Engineer: The binder covers a patch of helices, strands and loops on a flavin reductase like domain-containing protein from the TACK group.

The target sequence is: MVGPMSLVDVKEEFYKVLHPKLTVLIAAYSRDGRPNVMACSWITPASEEPPLIAAFISKASYTRQLILGSKCFTVNVPTLDMLKAVWVAGTKTGRRVDKVREMGITVKPARSVKAPIIEGCAAYLECRLSQAVEVGECTAIVGEVVEAYADPQLFREGQWDVERAKLLLHLGGAAFTHPSGLVRAR

The starting 68-residue minibinder is: GLTEKEKKKLALELFSATADELWEKTDAEVDAMSDEDVVALAAEGGVDLPPETAIEIFREFYDYDPFQ

Structure prediction before any mutation:
């Protein structure tokens, strides 16, 4: 009984073997125009043409309600210096708590969609809701990327400078890491 | 009562069914909803829960925003 006895059973936390994952801040306006922010690591590019991303967000999530209602959201890519703000976004509620104040961040209107962006992030995607698909306990929020821009000191010649860009990579719970360096397949 | 897992399942059902109606309200309007308003919202969304359960789940989870 070799194989199975040499590996640990991780079914109860199966998703964690797909971590580390890039952590982003998803932002939208409430109907009152109040900014709200959530932390998300279950996000991926979904299509290059048309340009789509997909984020998997709990069906019970307040931010999900805001996205379905407003049809807009932004994806904001933080760096390590924003770790505490990211943790607040991921552990505080959004309707009864002023997350922007609790996170200690500054927001401003996006360029092309009616959603906030978070100053000081390394990159931004401005999205219009394209599709919402129920997937188990989550909704797959598919966004069409209508604007995409990044800090030129951190995103250079079409990729992250990982020596400078300390992108947050979520392992699970309160545990994060960041890239340790560049490696090449050749 | 209900376990956390059972509460989360009921919240998923309730908020999936009522998201469009909740969007039409300001945050202040949602905060001001009476227990009767919550029961009516759940009923209009087609959610088959005892009134006390609908109120409990709504009050506990309407601002839920977990790290995903």

Analyst: That surface mixes basic, polar and aromatic side chains. Every structure and outcome here is predicted, with no experimental check.

Engineer: Is it true that the binder mutation Q68→E would leave binding unaffected?

Analyst: No, predicted binding drops sharply. The C-terminal glutamine lies against target W42 and I57, its backbone hydrogen-bonding to A39 and W42. The variant has no reliable pose, but a second negative charge beside the terminal carboxylate may be costly.

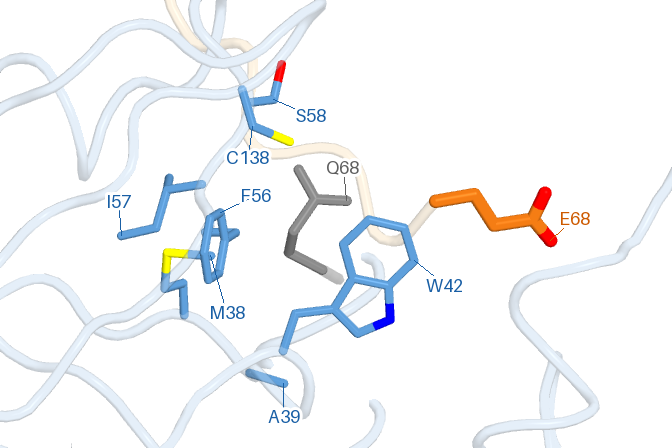
Q68→E overlaid on the earlier pose near target A39, W42 and I57, with the old side chain gray, the new orange and target residues blue. These views use one predicted model apiece and draw its polar contacts as dashes; the text follows the consensus of the predictions, so the two can differ.

Engineer: How would Y64→N change the interaction?

Analyst: It is predicted to weaken it greatly. This loop tyrosine rests on target A60 and shares a backbone hydrogen bond with target Y62. This design may need the ring's packing, though the variant cannot be placed with confidence.

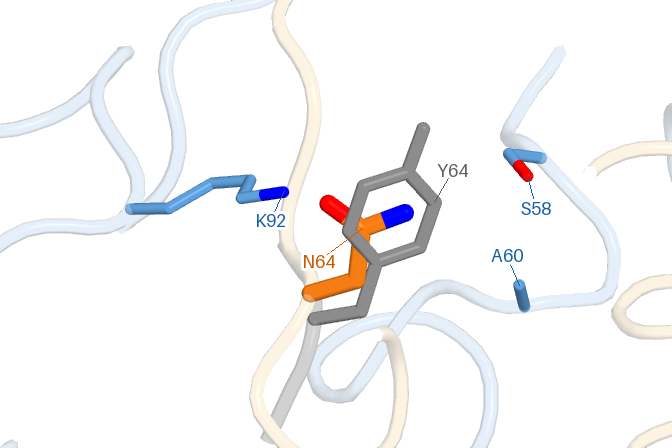
Y64→N beside target S58 and A60.

Engineer: True or false: L12→F binds less tightly than the incumbent, the best design so far.

Analyst: True, as modelled. This first-helix leucine touches target K59, A60 and E137. A rigid ring may fit poorly there, but its placement is uncertain.

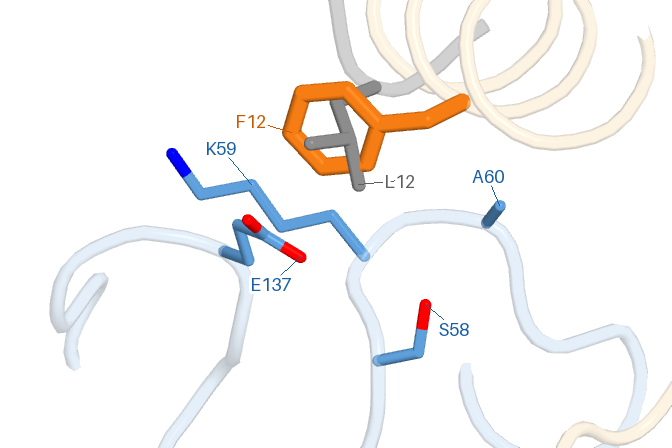
L12→F beside target K59, A60 and E137.

Engineer: Is Q68→I an upgrade or a downgrade?

Analyst: A large predicted downgrade, with no dependable pose. Isoleucine is neutral, so charge alone cannot explain both losses at this position. The site by target W42 may prefer glutamine's unbranched, uncharged but polar side chain.

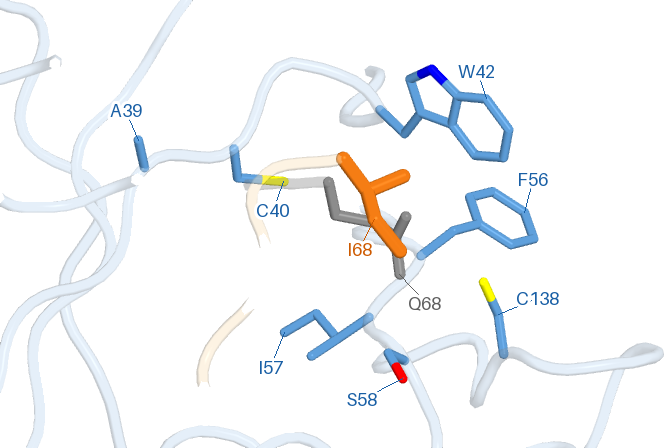
Q68→I near target W42, F56 and I57.

Engineer: Does A28→Y tend to improve or spoil binding?

Analyst: It tends to spoil it in the predictions. This second-helix alanine only grazes target D32. Tyrosine may be too bulky, but without a trustworthy pose the cause is unclear.

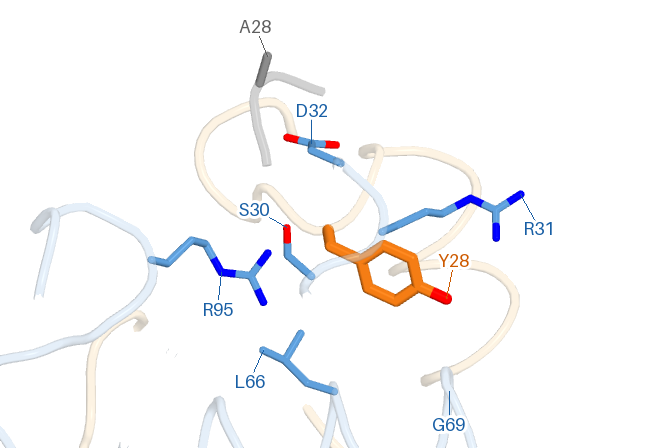
A28→Y overlaid on the earlier pose near target R31, D32 and R95.

Engineer: What does L12→E/D63→G do to binding?

Analyst: It greatly strengthens predicted binding, and this variant becomes the incumbent. Binder E12 still touches target K59 but sits near the like-charged E137, and both it and binder F15 lose contact with target A60. In the loop, binder D63 has a salt bridge to target R96 and touches T93 and R95; glycine trades these for a backbone hydrogen bond with target G94. Its flexibility may let the loop settle closer, but neither mutation can be credited alone.

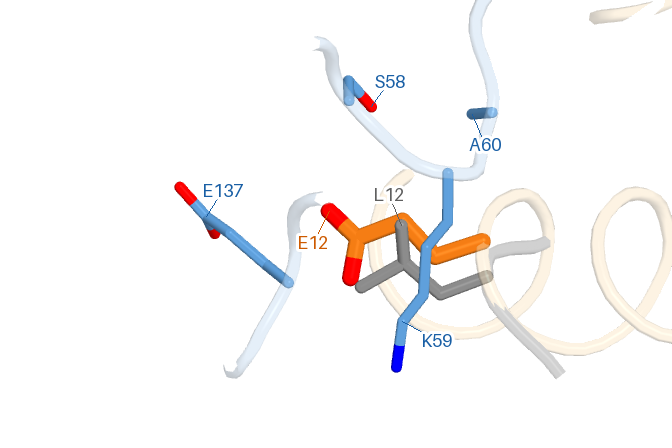
L12→E beside target K59, A60 and E137.

Engineer: Would D65→M leave binding unaffected?

Analyst: No, computed binding falls steeply. This loop aspartate forms a salt bridge with target K99 and hydrogen-bonds to target N36, S61, T63 and the backbone of Y62 and T63. Methionine yields no reliable pose, probably because it cannot supply that polar network.

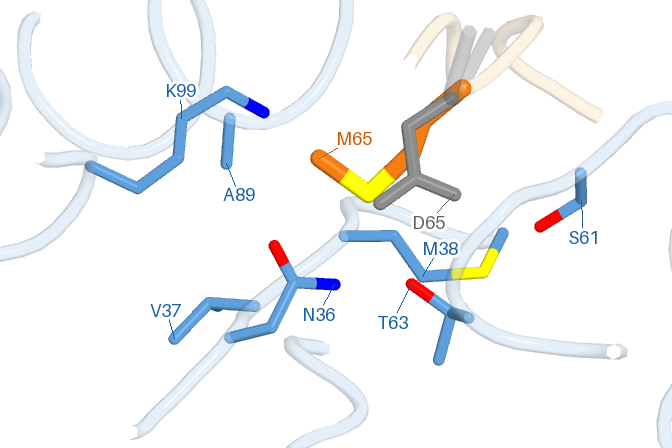
D65→M among target N36, S61, T63 and K99.

Engineer: How would E24→F change the interaction?

Analyst: It likely wouldn't, by the prediction, so the incumbent stays. This first-helix position hydrogen-bonds to target R31 through its backbone, which either residue can do. The ring adds packing against R31 without evident benefit.

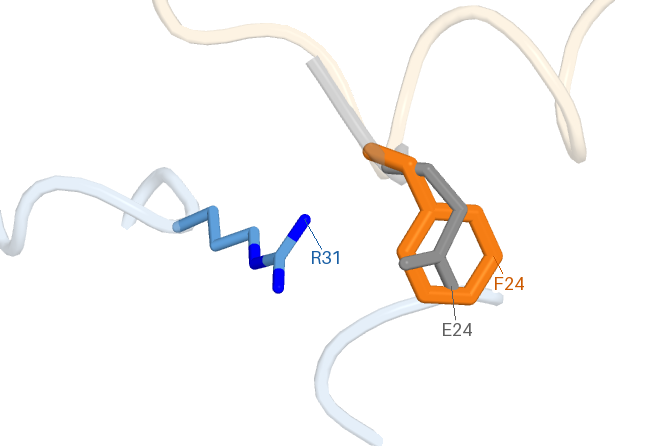
E24→F beside target R31.

Engineer: True or false: D65→S binds less tightly than the incumbent.

Analyst: True, it is predicted to bind less tightly. Serine keeps hydrogen bonds to target S61 and T63 and touches M38, but loses the links to target N36, Y62 and K99. Retaining part of the network may explain why it costs less than methionine.

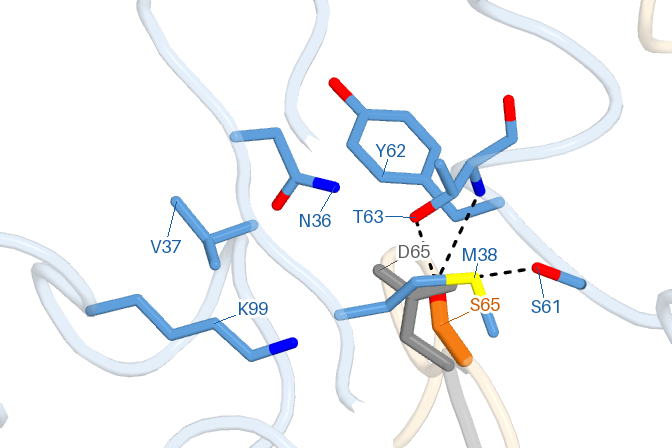
D65→S among target M38, S61, T63 and K99.

Engineer: On the present incumbent, is Y64→N an upgrade or a downgrade?

Analyst: A predicted upgrade, and it is carried forward. Asparagine keeps the backbone bond to target Y62 and leans on target T93 instead of A60. Binder F15 regains target A60, and binder Y62 now meets target Y62. The same mutation is very harmful in the starting design, so its effect depends on L12→E/D63→G, perhaps because the neighboring glycine lets the loop rearrange.

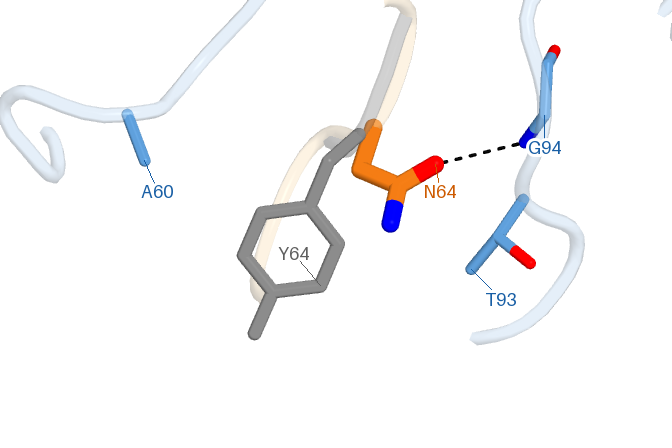
Y64→N near target A60, T93 and G94.

Engineer: Does W23→Y tend to improve or spoil binding?

Analyst: It tends to improve modelled binding and joins the incumbent. Like tryptophan, this first-helix tyrosine lies against target R31, L66, G69 and S70, though it gives up S30 and a backbone bond to R31. The smaller ring may sit more comfortably, but the contacts alone don't explain the gain.

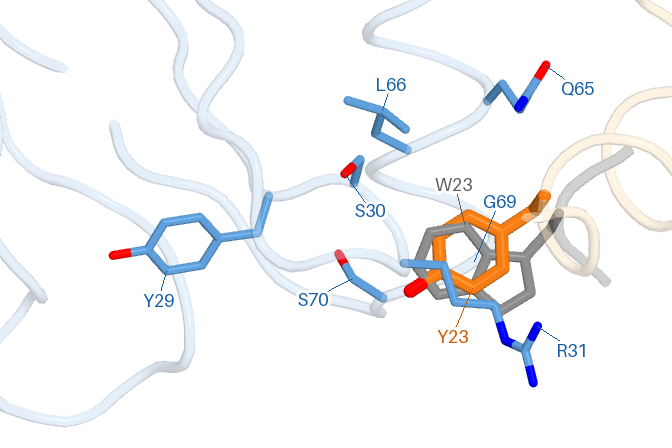
W23→Y near target R31, L66, G69 and S70.

Engineer: What does F15→L do to binding?

Analyst: Nothing notable; predicted binding holds steady, and the incumbent keeps F15. Both side chains reach target A60 from the first helix, suggesting that this nonpolar contact needs no aromatic ring.

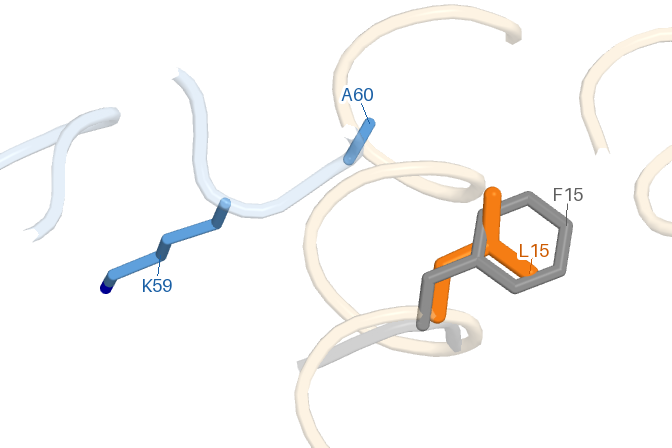
F15→L beside target K59 and A60.

Engineer: Is it true that the binder's Y62→W would leave binding unaffected?

Analyst: No, expected binding drops a long way. This loop tyrosine nestles against target Y62, Q65 and R95 and hydrogen-bonds to Q65. Tryptophan loses that bond and the R95 contact, while binder Y23 comes away from target R31 and L66. The larger ring may shift the binder, with new contacts elsewhere failing to compensate.

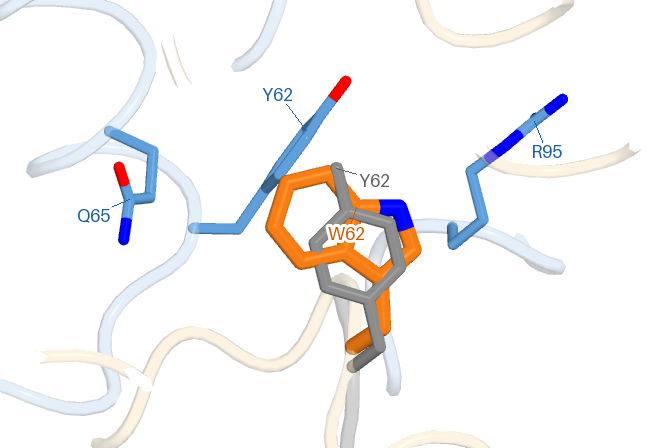
Binder Y62→W beside target Y62, Q65 and R95.

Engineer: How would F15→Y change the interaction?

Analyst: It would weaken it severely, as modelled. Tyrosine leaves target A60 and only brushes K59 and Q65, and binder Y23 again loses target R31 and L66. Since leucine is tolerated, the likely trouble is a polar hydroxyl at a snug nonpolar contact.

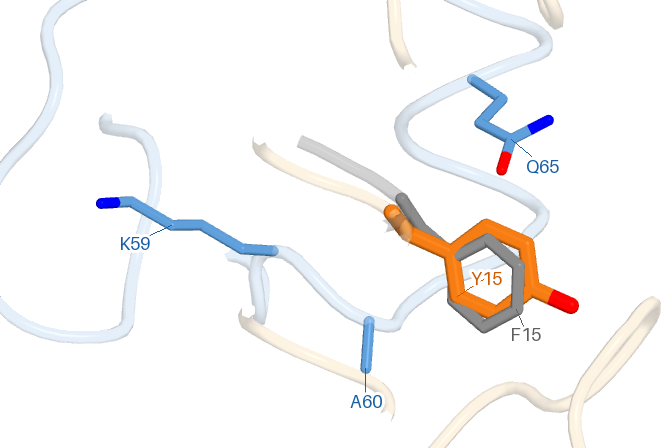
F15→Y near target K59, A60 and Q65.

Engineer: True or false: A19→H binds less tightly than the incumbent.

Analyst: True, far less tightly in the prediction. This first-helix alanine sits against target Q65. Histidine also reaches target L68, but binder Y62 loses its hydrogen bond to target Q65, and binder Y23 loses target L66 and S70. The added bulk may wedge the helices apart.

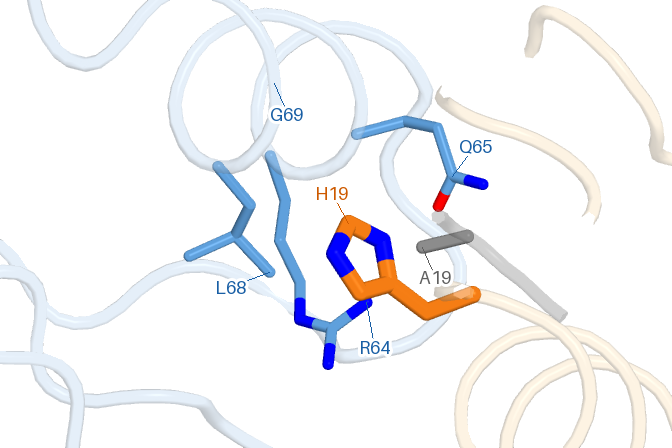
A19→H beside target Q65 and L68.

Engineer: Is Q68→K an upgrade or a downgrade?

Analyst: A large computed downgrade. Lysine keeps the packing and backbone pairing with target W42, and adds backbone bonds to target S41 and a salt bridge to E137. Those contacts don't explain the loss, although it fits a preference for glutamine's neutral amide.

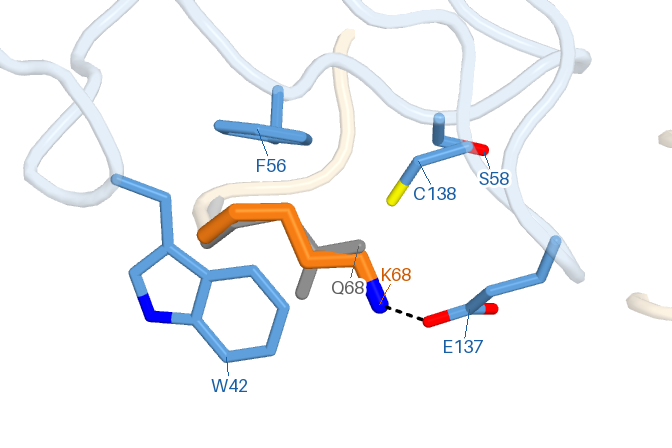
Q68→K near target W42 and E137.

Engineer: Does L22→I tend to improve or spoil binding?

Analyst: It is predicted to spoil it badly. This first-helix leucine hardly reaches target Q65. Isoleucine makes fuller contact there, but binder A19 loses target Q65, binder Y23 loses target S70, and binder D27 loses its backbone bond to target D32. Branching close to the backbone may unseat the helix.

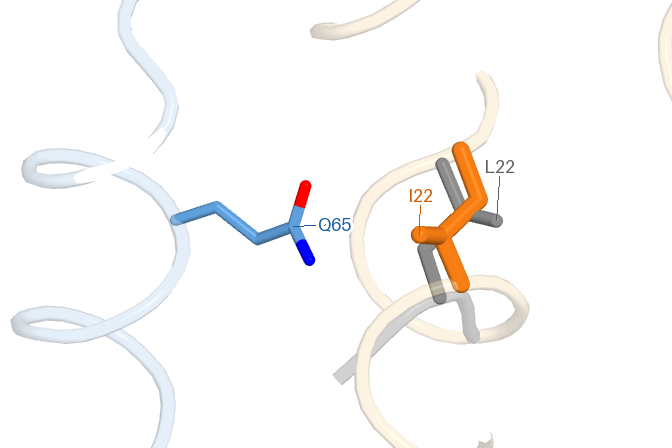
L22→I beside target Q65.

Engineer: Which design is best overall?

Analyst: The one carrying L12→E/W23→Y/D63→G/Y64→N. It is predicted to bind far better than the start, with a confidently modelled interface.

Its sequence is: GLTEKEKKKLAEELFSATADELYEKTDAEVDAMSDEDVVALAAEGGVDLPPETAIEIFREFYGNDPFQ

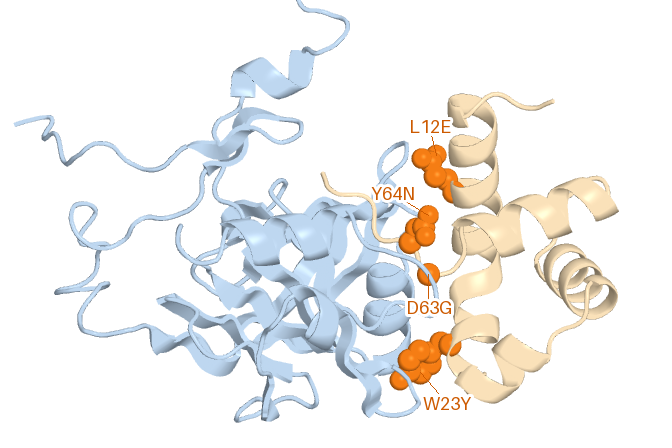
The final complex, with the target pale blue, the binder pale orange and side chains that differ from the start as orange spheres.

Engineer: What does this target want from a binder?

Analyst: The predictions favor a closely fitted C-terminal loop. It carries tyrosine at 62 to hydrogen-bond with target Q65, aspartate at 65 for the polar site around target T63 and K99, and glutamine at 68 against target W42. Glycine at 63 is favored together with glutamate at 12, and asparagine at 64 helps with that pair present.

Along the first helix, they favor nonpolar phenylalanine or leucine at 15, small alanine at 19, leucine at 22 and tyrosine at 23, while 24 accepts glutamate or phenylalanine. Binder F67 lies among target W87, H170 and F176, and binder D27 and D31 pair with target arginines, though no variant tests those positions.

The predictions argue against extra bulk at binder positions 19, 28 and 62, a hydroxyl at 15, branching near the backbone at 22, removing the carboxylate at 65, and charged or branched nonpolar replacements at 68. A new local contact is expected to be a poor trade when it displaces the neighboring ones.